Side-chain changes in a minibinder against ribosomal protein uS4

Our target is bacterial small ribosomal subunit protein uS4, with this sequence: MSERQFKRFFEEARRMRGDTAENLVGLLERRLDTVVYRANFVPTMFAARQLVNHGHVLVNGKRVNIPSYLVNEGDVIEIREKSRNHPLVVESLQNPERDVPDYISLDAKNMRATFLRCRSMGRCPIRSRWTSIW

The starting binder has 91 residues: DDDDDDDDDEEEYEELRREYELEREFERVWEEFKDELIEIFARRWEYFVERNRDELSDDELDEAFEEFAYEFLEVYDELREEHWERFKERQ

Predicted complex (target, then binder):
């Protein structure tokens, strides 16, 4: 797709219904690496991805190392006990660079976050494929 | 009897911190491209619905959206990685 085609297509898409775009934003916000980032466990998205890839993160008490894992309503995301002295995590939670969104509840003392609801709807429209791999 | 934790974590921390400012600069650039990608995919989905809404049930549309959403997430990851590597090469 050429740059001119891309820009023209983008302008047309911007005039269409916003509900679909909001749903796609919501899917990105449900990614495990994004939740780790938005909860202020780390200062960058790449650090969040690395934290997850290296097995530092639990979902509902079980280690999940898939950054694209789709978090569901009520899921509890936490830093693994052995990783709670990770200096990047400690530094990020003590000096947060971002406000935690209202759909995430952060317990910084216990390095635990709860995903309260999907951003755009109050319920999540798509189940995580990865929850059945347990 | 095991104190293997701080050397590995400290080395990982220094590695991540070395690229930290470059990553923050990339995130600003990526956010703009991400917005454009979202609008493109939203338009593609809405076009699909317009062409097929009379022929698909609500359940079939939900299933199609699920497949579409996983495609979107896969493309998002691929493009983010590609853009990040190109961004680093331009240093």
């Amino acid at each position: 797709m050429s740059e001119r085609q891309f820009k023209r297509f983008f302008e047309e898409a911007r005039r269409m219904r916003g509900d679909t775009a909001e749903n796609l934003v919501g899917l990105l916000e449900r990614r495990l690496d994004t939740v780790v980032y938005r909860a202020n466990f780390v200062p960058t998205m790449f650090a969040a991805r690395q934290l997850v890839n290296h097995g530092h993160v639990l979902v509902n008490g079980k280690r999940v190392n898939i950054p694209s894992y789709l978090v569901n309503e009520g899921d509890v995301i936490e830093i693994r006990e052995k990783s709670r002295n990770h200096p990047l995590v400690v530094e990020s939670l003590q000096n947060p660079e971002r406000d935690v969104p209202d759909y995430i509840s952060l317990d910084a003392k216990n390095m635990r976050a709860t995903f309260l609801r999907c951003r755009s709807m109050g319920r999540c429209p798509i189940r995580s494929r990865w929850t059945s791999i347990w | 009897d095991d104190d293997d934790d701080d050397d590995d974590d400290e080395e990982e921390y220094e590695e991540l911190r070395r690229e930290y400012e470059l990553e923050r600069e990339f995130e600003r650039v990526w956010e703009e491209f991400k917005d454009e990608l979202i609008e493109i995919f939203a338009r593609r989905w809405e076009y699909f619905v317009e062409r097929n809404r009379d022929e698909l049930s609500d359940d079939e549309l939900d299933e199609a959206f699920e497949e579409f959403a996983y495609e979107f997430l896969e493309v998002y990851d691929e493009l983010r990685e590609e853009h990040w590597e190109r961004f680093k090469e331009r240093q």

The site is largely helical. The binder's first helix runs past the target's His86 and Leu88, across Thr44 and Phe46, and on to Thr20. Its second helix meets the target's Leu24, Leu28, Arg31 and Ile126. All the structures and binding effects we will discuss are computed, and none is measured.

We begin with Glu46→Asp + Leu61→Ile. Glu46 lies against the target's Met16, Arg17 and Thr20, hydrogen bonding to the threonine, while Leu61 has no lasting contact. Predicted binding is about the same, so we keep the starting design. The shorter aspartate retains only the hydrogen bond, suggesting that the lost packing matters little.

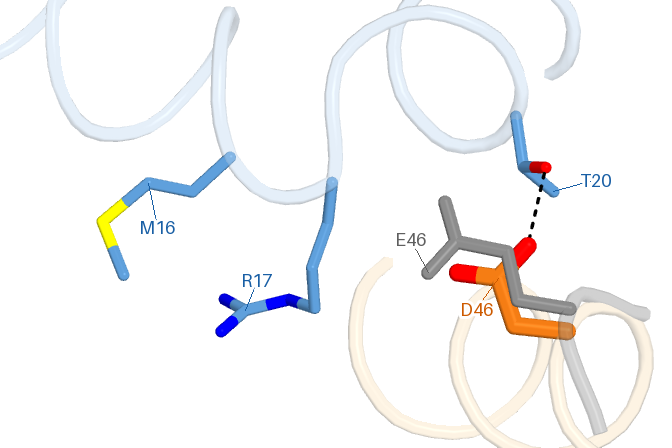
Glu46→Asp beside the target's Met16, Arg17 and Thr20, with the old side chain gray, the new one orange and target residues blue. In every panel, a dashed line is a polar contact in that particular model; the text counts only contacts that most of the models share.

Next comes Glu23→His + Arg80→Phe. Glu23 touches the target's Phe46 and hydrogen bonds to Thr44. Arg80 forms a salt bridge with the target's Asp33 but sits near the positive Arg31 and Arg49. The result is a better predicted binder, and it becomes the best design so far. Both new rings rest on the target's Phe46, and Phe80 also meets Arg49. Relieved repulsion and aromatic packing are plausible reasons, though we cannot divide the credit between the changes.

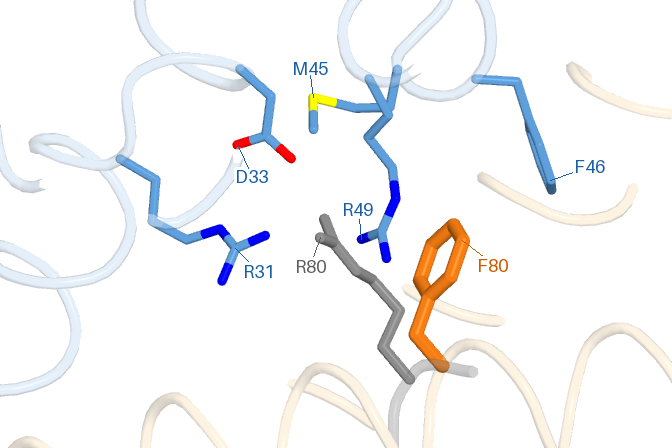
Arg80→Phe among the target's Arg31, Asp33, Phe46 and Arg49.

Now take Phe65→Trp + Tyr70→Glu. Both original rings touch the target's Ile126, and Tyr70 also contacts Leu70 and hydrogen bonds to the backbone of Arg127 and Arg129. The pair is predicted to be tolerated, without gain, and we leave it behind. Trp65 reaches the target's Thr20, Asn23, Leu24 and Arg123, while Glu70 hardly makes contact. Gain and loss may cancel, or neither may matter much.

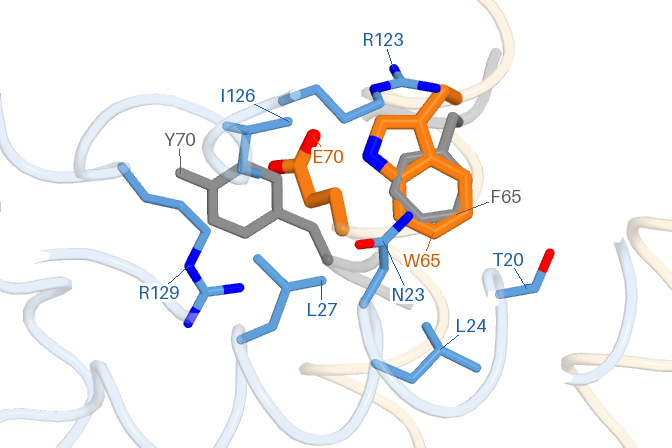
Phe65→Trp + Tyr70→Glu with the target's Thr20, Leu24, Ile126 and Arg129.

In Trp45→Tyr + Tyr76→Ile, the tryptophan starts on the target's Thr20 and the tyrosine on Leu28 and Arg31. This step is computed to be unfavorable and is dropped. Tyr45 still meets Thr20, but Ile76 reaches only Leu28, and the binder's Ile38 loses the target's Leu24. Thinner packing over these leucines could be responsible, although neither change is tested alone.

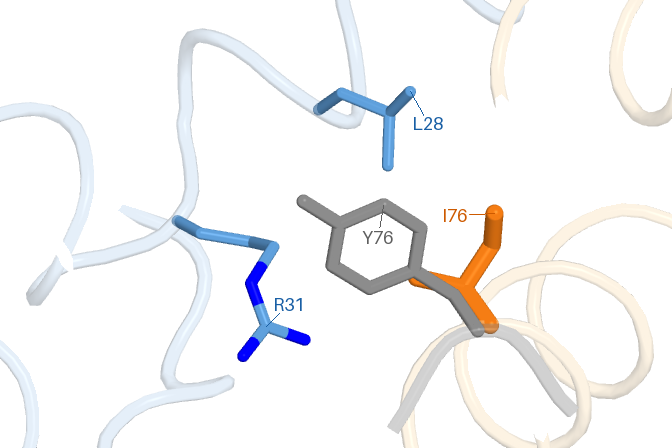
Tyr76→Ile next to the target's Leu28 and Arg31.

Consider Tyr20→Val + Phe80→Trp. Tyr20 covers the target's Pro43 and Thr44 and hydrogen bonds to Glu97, while Phe80 lies on Phe46 and Arg49. Predicted binding holds level, and neither change is kept. Val20 only grazes the target, and Trp80 has the same partners as before, so either ring seems to serve at 80.

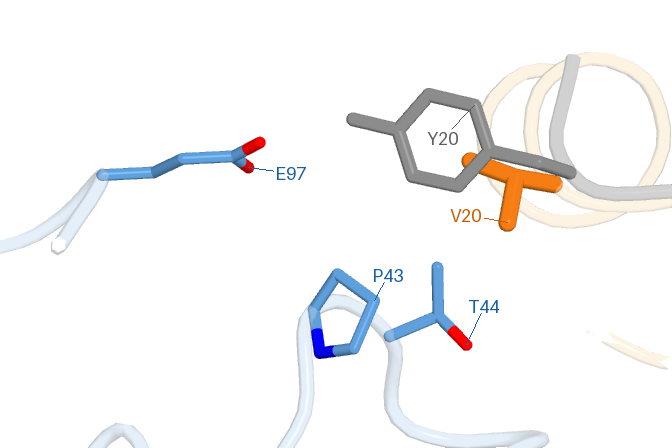
Tyr20→Val with the target's Pro43, Thr44 and Glu97.

The next step is Tyr13→Phe + Glu27→Asp. Tyr13 rests on the target's Pro87 and Leu88. Glu27 lies along target residues 44 to 46, hydrogen bonding to the backbone of Met45 and Phe46. The combination is predicted to be advantageous, and both changes join the best design so far. Phe13 now sits among the target's Leu51, His56, Ser83, His86, Leu88 and Val89, and Asp27 keeps both backbone bonds. Without its hydroxyl, the ring may settle more easily into this partly hydrophobic pocket, but the aspartate could also contribute.

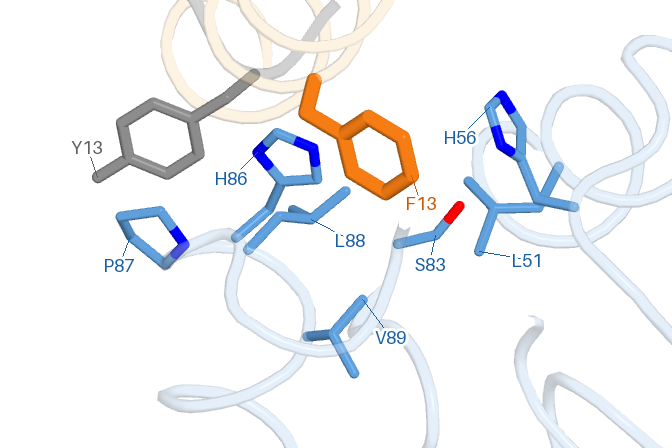
Tyr13→Phe among the target's Leu51, His56, His86, Leu88 and Val89.

What about Phe13→His + Val49→Ala? Phe13 occupies the pocket just described, and Val49 touches the target's Met16. We get a poorer predicted binder and discard it. His13 finds no stable contact, Ala49 scarcely reaches Met16, and the binder's Leu16 loses the target's Phe46 and Ala47. A smaller, polar ring probably suits the pocket badly, though the trimmed valine may share the cost.

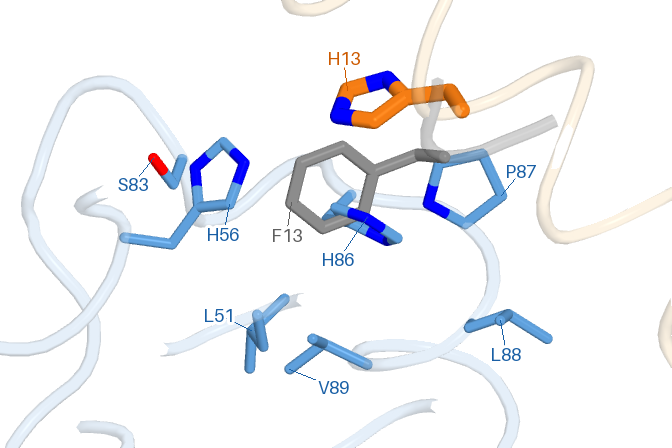
Phe13→His with the target's Leu51, His56, His86, Leu88 and Val89.

We turn to Glu50→Arg + Glu81→Asp. Glu50 leans on the target's Phe9, and Glu81 makes a salt bridge with Arg49. The computed effect is neutral, so we pass over it. Both contacts survive, which suggests that charge matters little at 50 and that either acid reaches from 81.

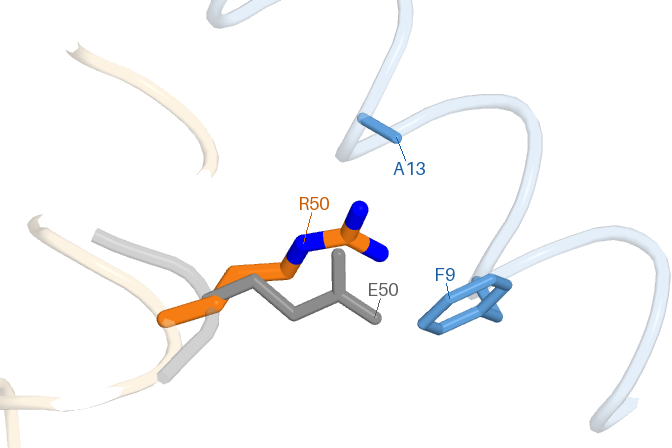
Glu50→Arg near the target's Phe9 and Ala13.

Then comes Arg17→Tyr + Glu78→Arg. The binder's Arg17 touches the target's Pro87 and Leu88 and pairs with Glu91, while Glu78 has no regular partner. This too is predicted to be tolerated, and the best design so far stands. Tyr17 keeps those neighbors, adds His86 and hydrogen bonds to Glu91, perhaps making up for the salt bridge. Arg78 stays clear of the target.

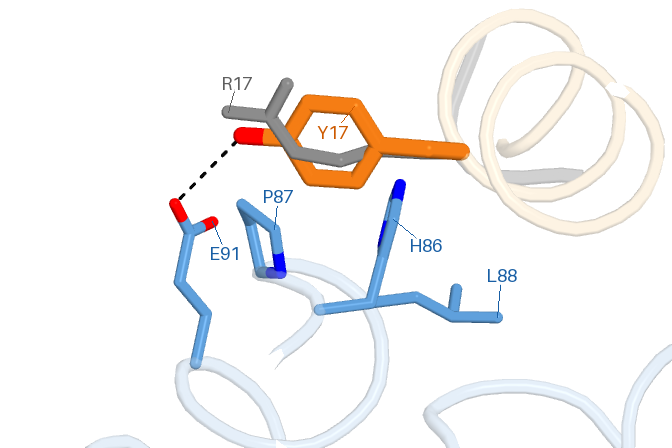
Arg17→Tyr beside the target's His86, Pro87, Leu88 and Glu91.

With His23→Phe + Glu66→Tyr, we replace a histidine lying on the target's Thr44 and Phe46 and a glutamate lying on Ile126. The step is predicted to be damaging and is set aside. Both new rings keep the old partners, so their own contacts do not explain it. Farther away, the binder's Phe13 loses the target's Leu88 and Val89, which may signal a less favorable seating.

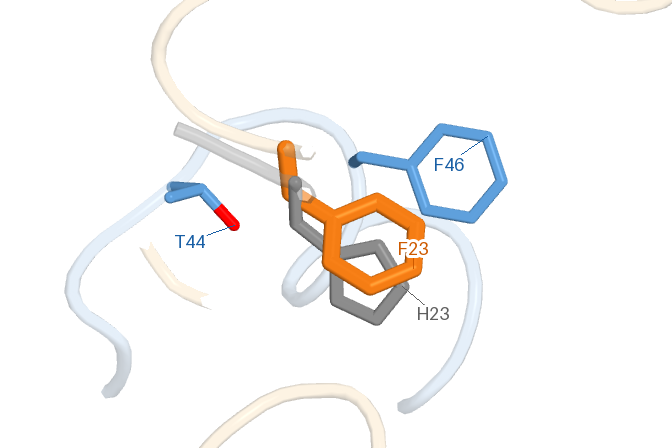
His23→Phe with the target's Thr44 and Phe46.

Our next pair is Tyr20→Ser + Leu73→Met. Tyr20 contacts the target's Pro43, Thr44 and Glu97, and Leu73 meets Leu27, Arg31 and Leu70. Predicted binding barely moves, and we keep neither. Ser20 only brushes the surface, again suggesting that the tyrosine is dispensable. Met73 trades the target's Leu70 for Ser68 and appears to be a workable hydrophobic substitute.

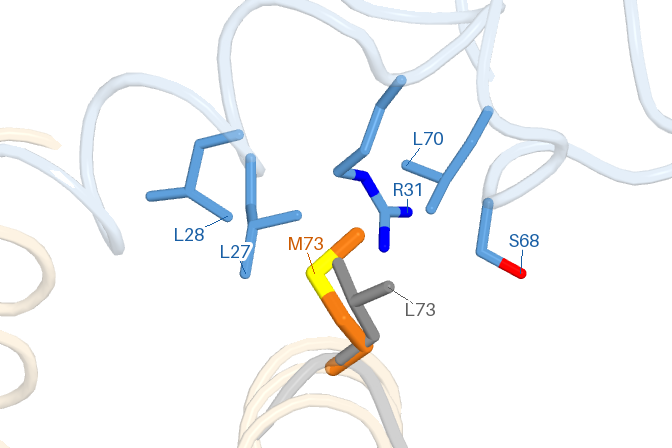
Leu73→Met among the target's Leu27, Arg31, Ser68 and Leu70.

Now for Glu66→Ile + Glu67→Gln. Glu66 touches the target's Ile126, and Glu67 forms a salt bridge with Arg129. The design is neither a better nor a poorer predicted binder, and is not adopted. Ile66 adds the target's Trp130, while Gln67 loses contact. The salt bridge may be worth little, or the added packing may offset its loss.

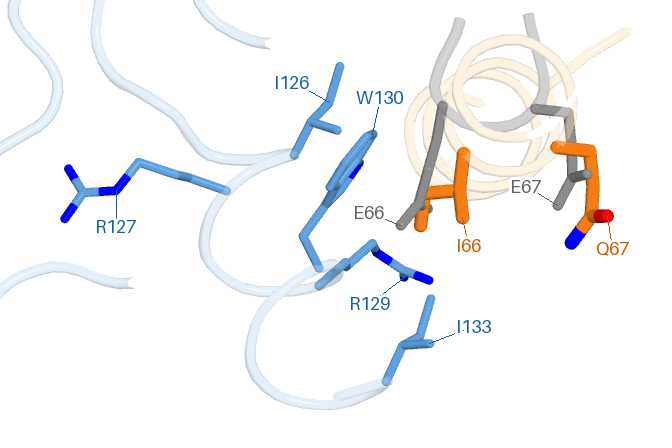
Glu66→Ile + Glu67→Gln near the target's Ile126, Arg129 and Trp130.

In Asp4→Tyr + Trp45→Phe, the aspartate lies in a loop with no persistent target contact, and the tryptophan rests on the target's Thr20. The prediction is essentially unchanged, so the best design so far remains. Tyr4 finds no partner, and Phe45 keeps Thr20. A smaller ring seems sufficient, which points tentatively to Tyr76→Ile as the source of the earlier loss.

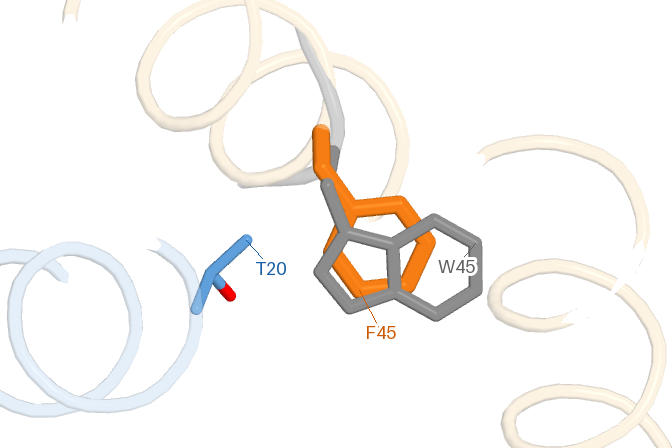
Trp45→Phe beside the target's Thr20.

Two familiar changes meet in Arg17→Tyr + Tyr70→Glu. The binder's Arg17 pairs with the target's Glu91, and Tyr70 bonds to the backbone of Arg127 and Arg129. Together they are computed to be neutral and are not retained. Tyr17 again hydrogen bonds to Glu91, while Glu70 merely skims the target's Trp130. Tyr70 has now gone twice without a net penalty, so it may matter less than its contacts imply.

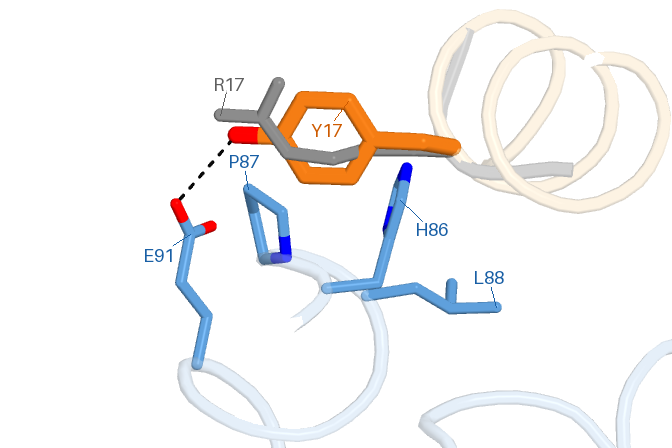
Arg17→Tyr with the target's His86, Pro87, Leu88 and Glu91.

Take Asp4→Tyr + Asp59→Glu, where neither original residue holds a contact with the target. Predicted binding stays where it was, and so does our design. The replacements make no lasting contact either, which probably explains the indifference.

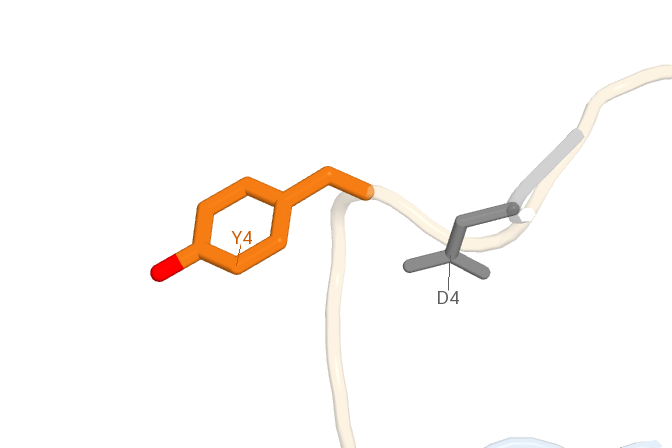
Asp4→Tyr, with the old binder overlaid on the new pose and no target residue near enough to draw.

We come to Glu10→Leu + Glu12→Asp. The binder's Glu10 touches the target's His86, and its Glu12 hydrogen bonds to His54 and His56. The changes are predicted to be tolerated but bring no improvement, and are left out. Leu10 hardly reaches His86, while Asp12 preserves both bonds, so either acid appears to suit these histidines.

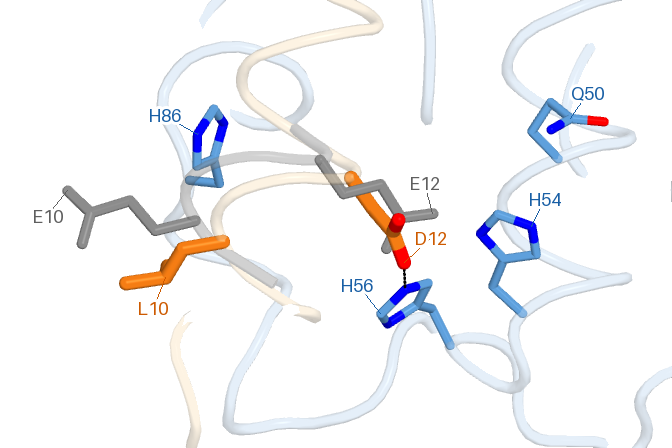
Glu10→Leu + Glu12→Asp beside the target's His54, His56 and His86.

The best design overall carries Tyr13→Phe + Glu23→His + Glu27→Asp + Arg80→Phe. It is a far better predicted binder than the start, with a confidently modelled interface, and this is its sequence: DDDDDDDDDEEEFEELRREYELHREFDRVWEEFKDELIEIFARRWEYFVERNRDELSDDELDEAFEEFAYEFLEVYDELFEEHWERFKERQ

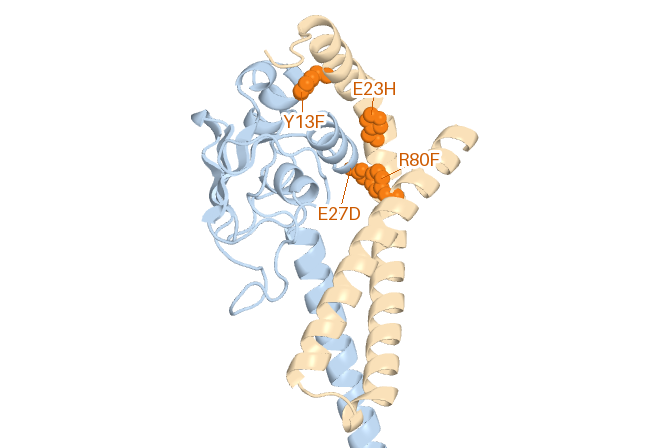
The final complex, with the target pale blue, the binder pale orange and side chains that differ from the start as orange spheres.

So what does this target want? Bearing in mind that the changes came in pairs, the predictions favor phenylalanine at binder position 13, in the pocket by the target's Leu51, Leu88 and Val89. Around the target's Phe46, they favor histidine at 23, an aromatic ring at 80, and aspartate at 27 to accept backbone hydrogen bonds. The binder's Tyr76 seems worth keeping over the target's Leu28 and Arg31, along with a hydrophobic side chain at 73 and an acid at 12. The binder's Leu16, Ile38, Phe68, Phe72 and Trp84 also supply modelled packing, but were never varied.

The predictions leave latitude at binder positions 17, 20, 50 and 70, and show no gain from the changes away from the interface. They argue against arginine at 80, beside the target's own arginines, and against the pairs that put histidine at 13 with alanine at 49, tyrosine at 45 with isoleucine at 76, or phenylalanine at 23 with tyrosine at 66.